# A nanobody against a Virgibacillus DUF1811 family protein

The target, a DUF1811 family protein from Virgibacillus: MAHPYKRYSIEQLQAEEELLREKLQKAEALGQRNYIAVHRRKIEIVRSYMLDASAFRPGDMRELKEDHEHYFKIDEVSGVVAWGHRIHKGNHETSGEREAVLLDLLGEKSK

The starting nanobody: QVQLVESGGGLVQAGGSLRLSCAASGFTGDIVSMAWYRQAPGKEREWVAAIEVFTGSTRYADSVKGRFTISRDNAKNTVYLQMNSLKPEDTAVYYCNVLENIDRGIVRPYWGQGTQVTVSA

Predicted starting complex, target first:
């Protein structure tokens, strides 16, 4: 039976994140690499739903949490996913093919 | 190996209905969303509808609101598009799209081969 519509409050998202971080900490202590990856991916998704997606707009140049050599230039936002290209900070060249990333991967707007 | 298998397209009279299916398998990450896009001859591919897997929330392009319904079978990773009150302008190849979070917020898109929908006047 499908859920036709489901809403999550900020409190529910925070509680879910806390639970997942407890599971992640346990998996790390036990060296369970597969479970570490699973819990980390779910945390990224939950955190993305905690963000205000309307704050991310086409044309934004954003920091990337895991890549300090590039900005991410957004060309489209769909749900909690941003589409765009990496732009090299040093030479402003567009790197690679069009990518999709979770909003949680993005940091602050560049100047 | 990731597979997306679309079905349900065909020829239908204006005002009729069709139900598209896309069965998704072989993912090792977490599916973020499942969506339908369409492409009419000579036009760019356009988004039609999406369902967010974690929340169950649905979104629709204005051109299909009230006529199309996206839904998902949780047990089978299958997404459906129920298309009612079809119009000739709905004629297009319809593509299934799946977005997978593979690690650290890197999202990998997957596309089906497309299924033809033709709506005759």

The site spanned target helices carrying R41, E44, I45 and Y49, and strands carrying V81, W83 and A100 to L102. Numbering runs sequentially along each chain, without an antibody scheme. Every structure and binding effect here was computed, not measured.

## The CDR3 loop and its neighbours

Swapping in S57->I, R104->K and I106->S was predicted to leave a far weaker binder than the start. The nanobody adopted a different pose, and position 104 lost its salt bridge to target E66 and backbone hydrogen bond to target E44, although lysine kept the charge.

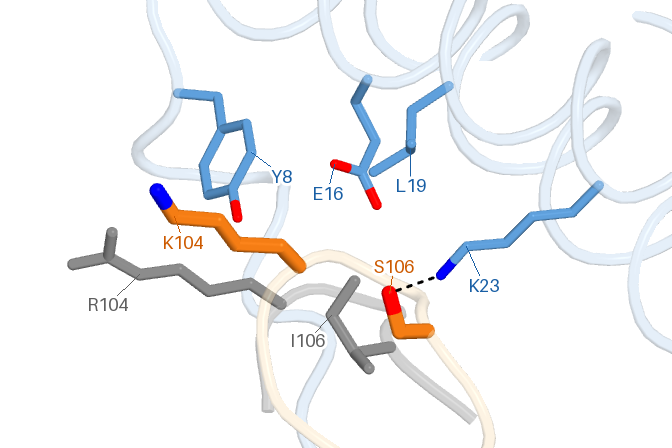
I106->S and R104->K near target Y8, E16 and K23, with the old binder laid onto the new pose (old side chains gray, new orange, target blue). In every panel, a dashed line is a polar contact in that particular model; the text goes by what most predictions agree on, which may be fewer bonds.

Predicted affinity after S57->A and I102->L stood about level with the start. Binder S57 had only grazed target Y5, and either side chain at 102 only grazed target R41, so there was probably little to lose.

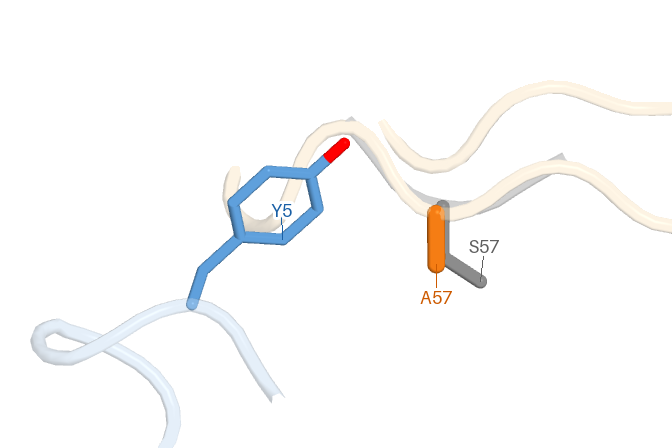
S57->A beside target Y5.

The G105->Y, V107->F and P109->L variant, set against the start, was a far weaker predicted binder, with no reliable placement. Binder G105 and V107 had paired backbone to backbone with target L102 and A100, while P109 rested on target W83. Bulkier residues may have disrupted that close pairing.

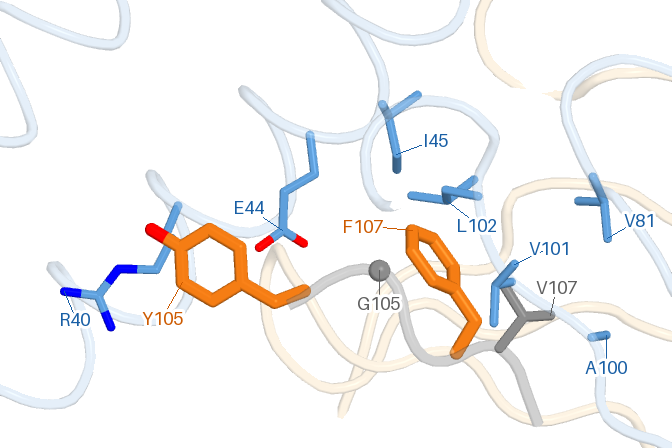
G105->Y and V107->F laid onto the earlier pose, near target E44, A100 and L102.

With D30->S, L99->Y, G105->L and V107->Y, modelled binding fell far short of the start, and no convincing complex emerged. The same strand-pairing positions grew larger, as did binder 99 against target V81 and W83. Serine also removed the charge that had paired with target R41 and K42.

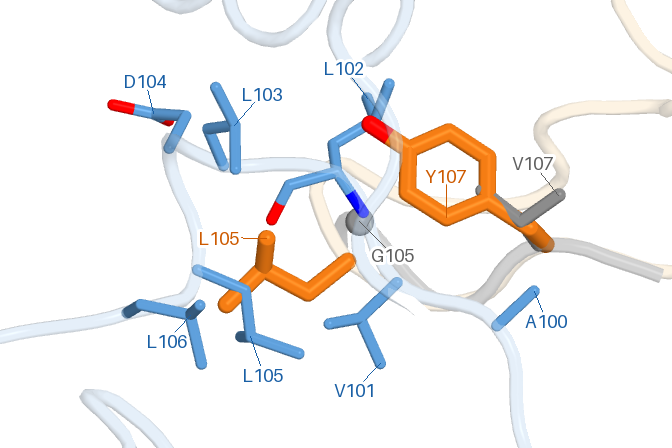
G105->L and V107->Y laid onto the earlier pose, along target A100 to L106.

Owing to V32->L, E52->I and R104->M, the predicted complex weakened greatly and its pose became uncertain. Binder V32 had touched target L102. Isoleucine could not supply E52's hydrogen bond to target Y49, nor methionine the salt bridge to target E66, so lost polar partners were a plausible cause.

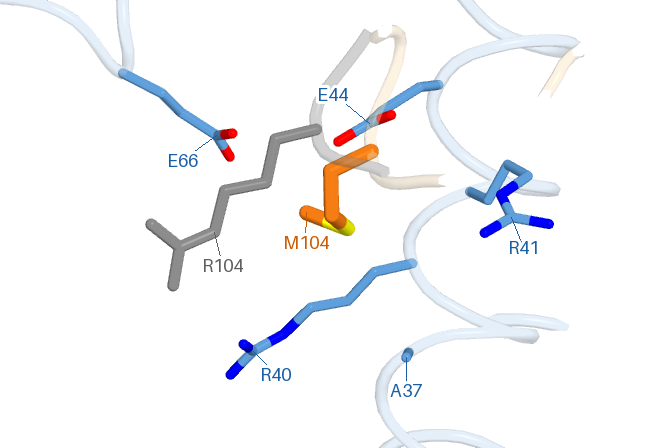
R104->M with target R40, E44 and E66.

## The helical face around R41 and Y49

Swapping in D30->M and R59->N left a weaker predicted binder than the start. Methionine lay against target K42 and I45 but gave up the salt bridges to R41 and K42, while the shorter asparagine lost the hydrogen bond to target S78. Either loss could have mattered.

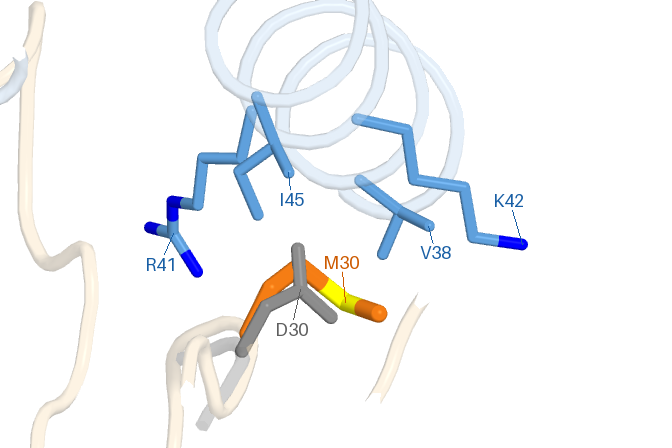
D30->M among target R41, K42 and I45.

Computed affinity after G29->N, V32->L and N101->V stood above the start. Binder N29 hydrogen-bonded to target R41, and L32 reached beyond target L102 to Y49 and V80. Binder V101 traded hydrogen bonds with target R41 and E44 for packing against R41 and I45, still touching L102. Better nonpolar coverage apparently outweighed the losses, which included backbone hydrogen bonds from binder T28 and R104. This became the best design so far, and its changes were carried forward.

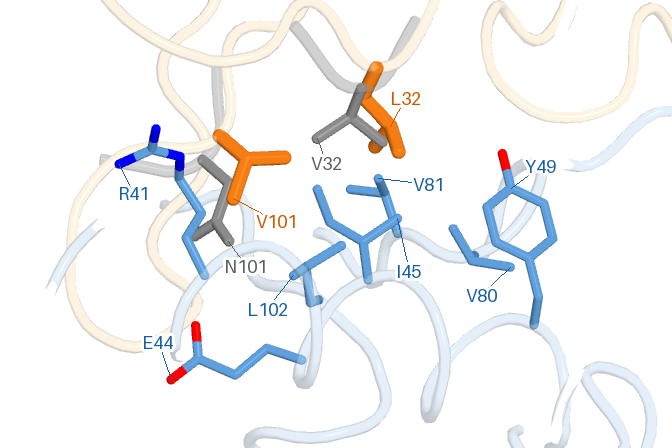
V32->L and N101->V among target R41, I45, Y49, V80 and L102.

The T55->H and L99->F variant, set against that design, was a far weaker predicted binder. Histidine exchanged a backbone hydrogen bond with target R7 for a bond to Y8's backbone, and phenylalanine touched target V81 as well as W83. Packing actually broadened, so the contacts did not explain the drop.

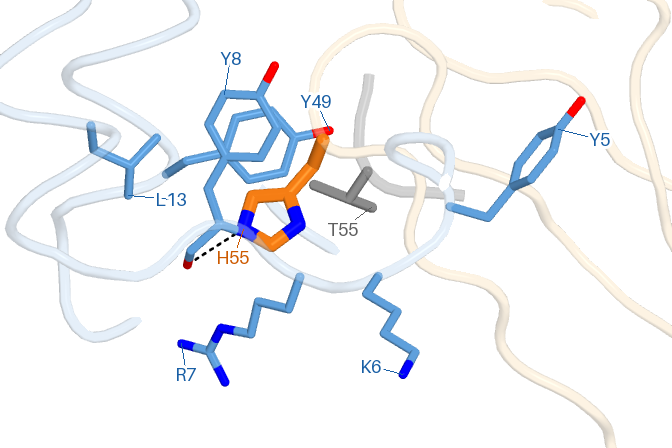
T55->H with target R7, Y8 and Y49.

With F54->Y and I102->L, predicted binding roughly paralleled the best design so far. Either aromatic ring sat against target I45 and Y49, suggesting that the hydroxyl added little, and binder 102 again merely brushed target R41. Neither change was kept.

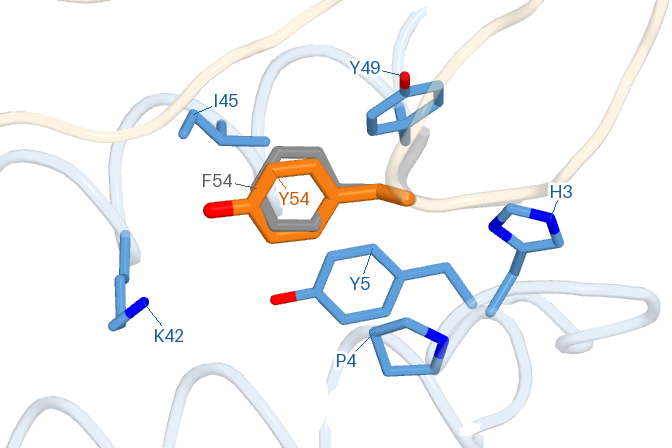
F54->Y with target Y5, I45 and Y49.

Owing to V101->K and G105->Q, the modelled complex weakened sharply and had no dependable pose. Lysine put a positive charge where valine had nestled against target R41, I45 and L102. Glutamine added bulk where glycine's backbone had bonded to target E44 and L102. Repulsion and crowding were both plausible.

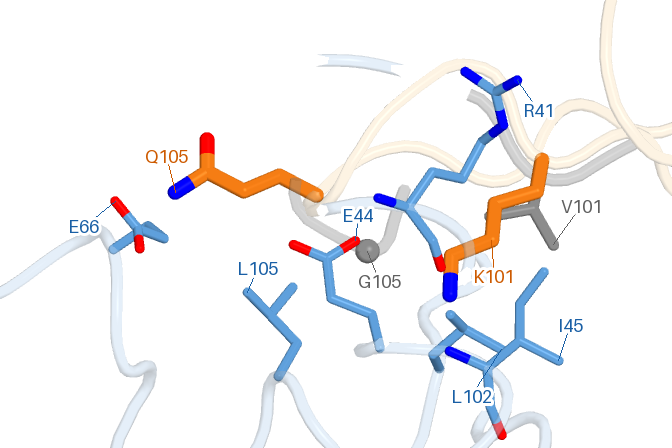
G105->Q and V101->K laid onto the earlier pose, near target R41, E44 and L102.

Swapping in S57->Y and V101->E was predicted to leave a far weaker binder than the best design so far, again without a trustworthy placement. Binder S57 had made no lasting contact. Burying a carboxylate against target I45 and L102 may have been costly even with R41 nearby, though the tyrosine could also have contributed.

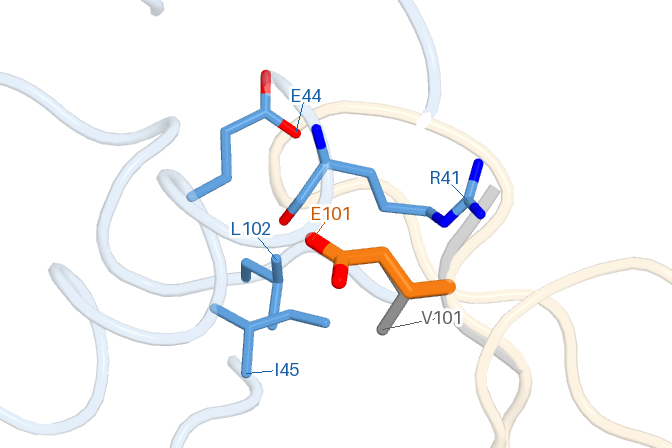
V101->E laid onto the earlier pose, near target R41, E44, I45 and L102.

## The target strands and their surroundings

Expected affinity after S57->L and P109->R stood about level with the best design so far. Leucine picked up target R7, while arginine kept the contact with target W83 but approached the like-charged target R98. Binder R59 lost its bond to target S78. Gains and losses may have cancelled, and the changes were dropped.

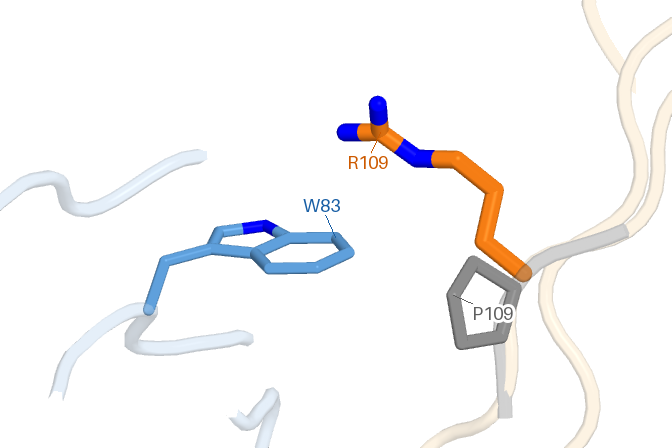
P109->R beside target W83.

The T55->F, R59->F, L99->F and G105->W variant, set against the best design so far, was a far weaker predicted binder and could not be placed with confidence. Binder 55 and 59 had hydrogen-bonded to target R7 and S78, and 99 had touched target W83. Tryptophan at the strand-pairing glycine was a likely, though unisolated, obstacle.

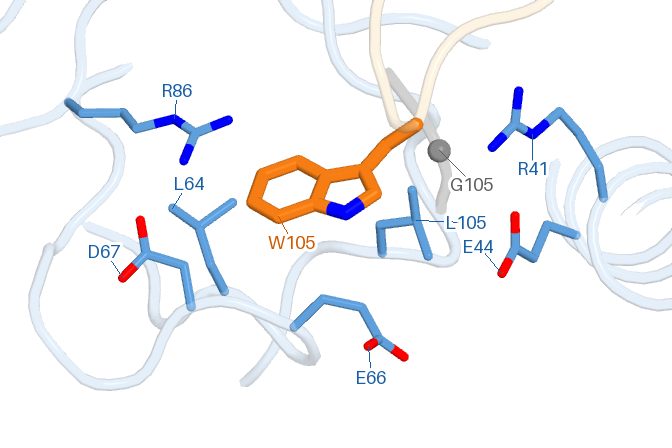
G105->W with target E44, E66 and L105.

With L32->V, F54->L, V101->L and V107->L, computed binding greatly underperformed the best design so far. Binder 101 and 107 kept their partners. However, position 32 exchanged target Y49, V80 and L102 for I45, and position 54 also let go of Y49. The smaller side chains probably left that tyrosine poorly covered.

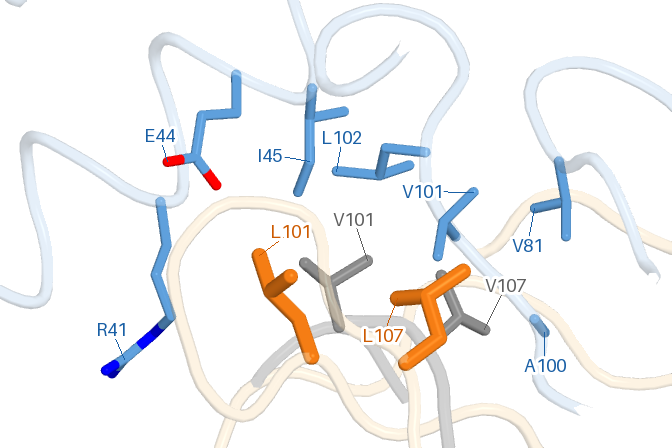
V107->L and V101->L among target I45, V81, A100 and L102.

Owing to E52->D, V101->M, R104->G and I106->F, the predicted complex became much weaker, with no settled arrangement. The changes shortened the acid that had bonded to target Y49, removed the salt bridge partner of target E66, and enlarged both the packed valine and a peripheral isoleucine. Their effects could not be separated.

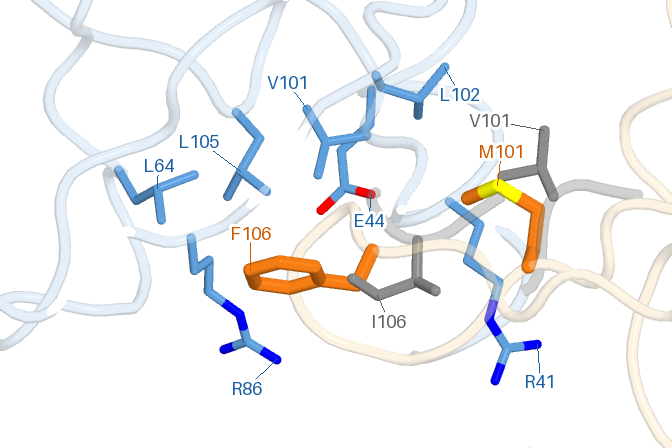
I106->F and V101->M with target R41, R86, L102 and L105.

## CDR1, CDR2 and the rim of the site

Swapping in N29->L and G56->T left a stronger predicted binder than the best design so far. Leucine stayed against target R41 without the hydrogen bond, threonine found no lasting partner, and binder R104 lost its packing against target E66. These contacts did not account for the gain. Both changes were carried forward.

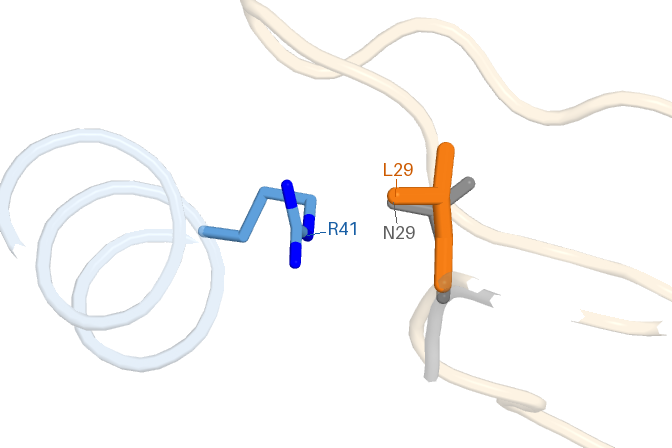
N29->L beside target R41.

Modelled affinity after T55->Q, S57->A, I102->L and V107->L stood above that of the updated design, and all were kept. Glutamine reached target R7 as well as Y49, binder L107 preserved the strand contacts, and binder A57 and L102 remained marginal. Elsewhere, binder T58, L99 and R104 gained packing against target Y5, V81 and E66, respectively. That wider fit may have offset the loss of binder D30's salt bridges and L29's contact with target R41.

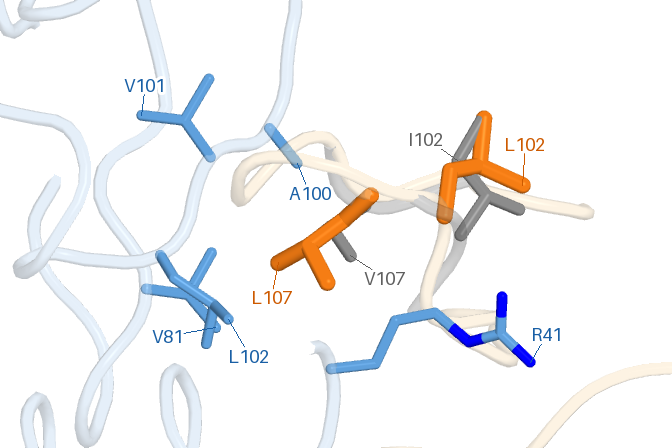
V107->L and I102->L with target R41, V81 and A100 to L102.

The D30->W, Q55->Y, G105->I and I106->L variant, set against the best design so far, was a far weaker predicted binder with no credible pose. Binder 30 and 106 had only skimmed the target, whereas Q55 had lain against target R7 and Y49. Once again, replacing G105 may have obstructed the backbone pairing.

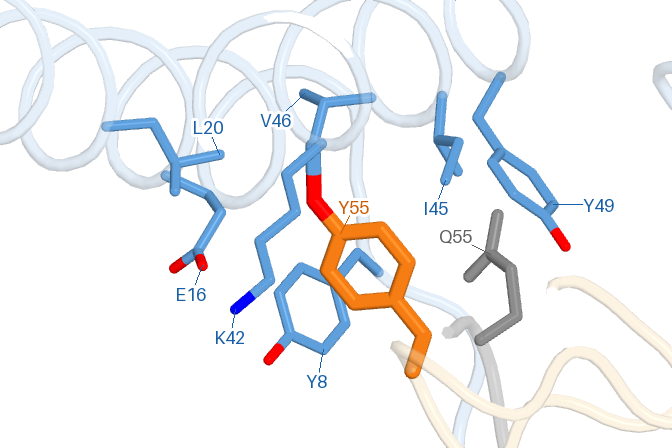
Q55->Y with target Y8, I45 and Y49.

## The whole interface

The best design overall: QVQLVESGGGLVQAGGSLRLSCAASGFTLDILSMAWYRQAPGKEREWVAAIEVFQTATRYADSVKGRFTISRDNAKNTVYLQMNSLKPEDTAVYYCNVLEVLDRGILRPYWGQGTQVTVSA

It carried G29->L, V32->L, T55->Q, G56->T, S57->A, N101->V, I102->L and V107->L. It was predicted to bind far better than the start, with a confidently modelled interface.

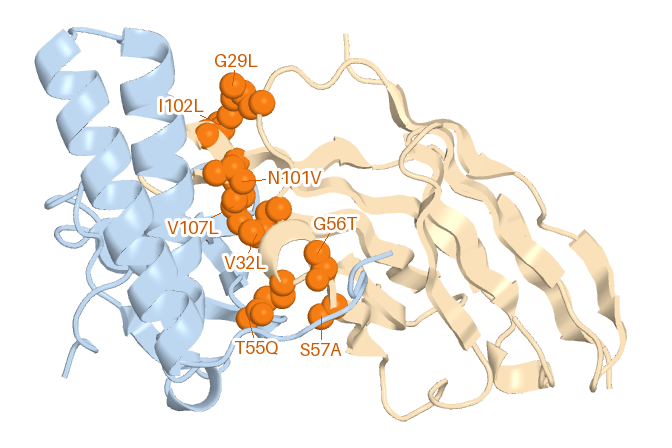
The final complex, with the target pale blue, the binder pale orange and the changed side chains as orange spheres.

So what did this target want? The predictions favored a CDR3 backbone paired with the target strand: glycine at binder 105, bonded to target E44 and L102, and valine or leucine at 107, bonded to target A100. Alongside, binder L99, P109 and W111 covered target W83.

On the helical face, they favored leucine at binder 32, valine at 101 and an aromatic ring at 54, all around target I45. Binder E52 hydrogen-bonded to target Y49 and R59 to target S78, while R104 lay against target E66. Binder Q55, T56 and T58 engaged the target loop from Y5 to R7.

The predictions disfavored variants that replaced binder G105 or R104, put charged or larger residues at 101, or shrank 32 and 54 together. Those changes always came with others, so each warning remains an inference.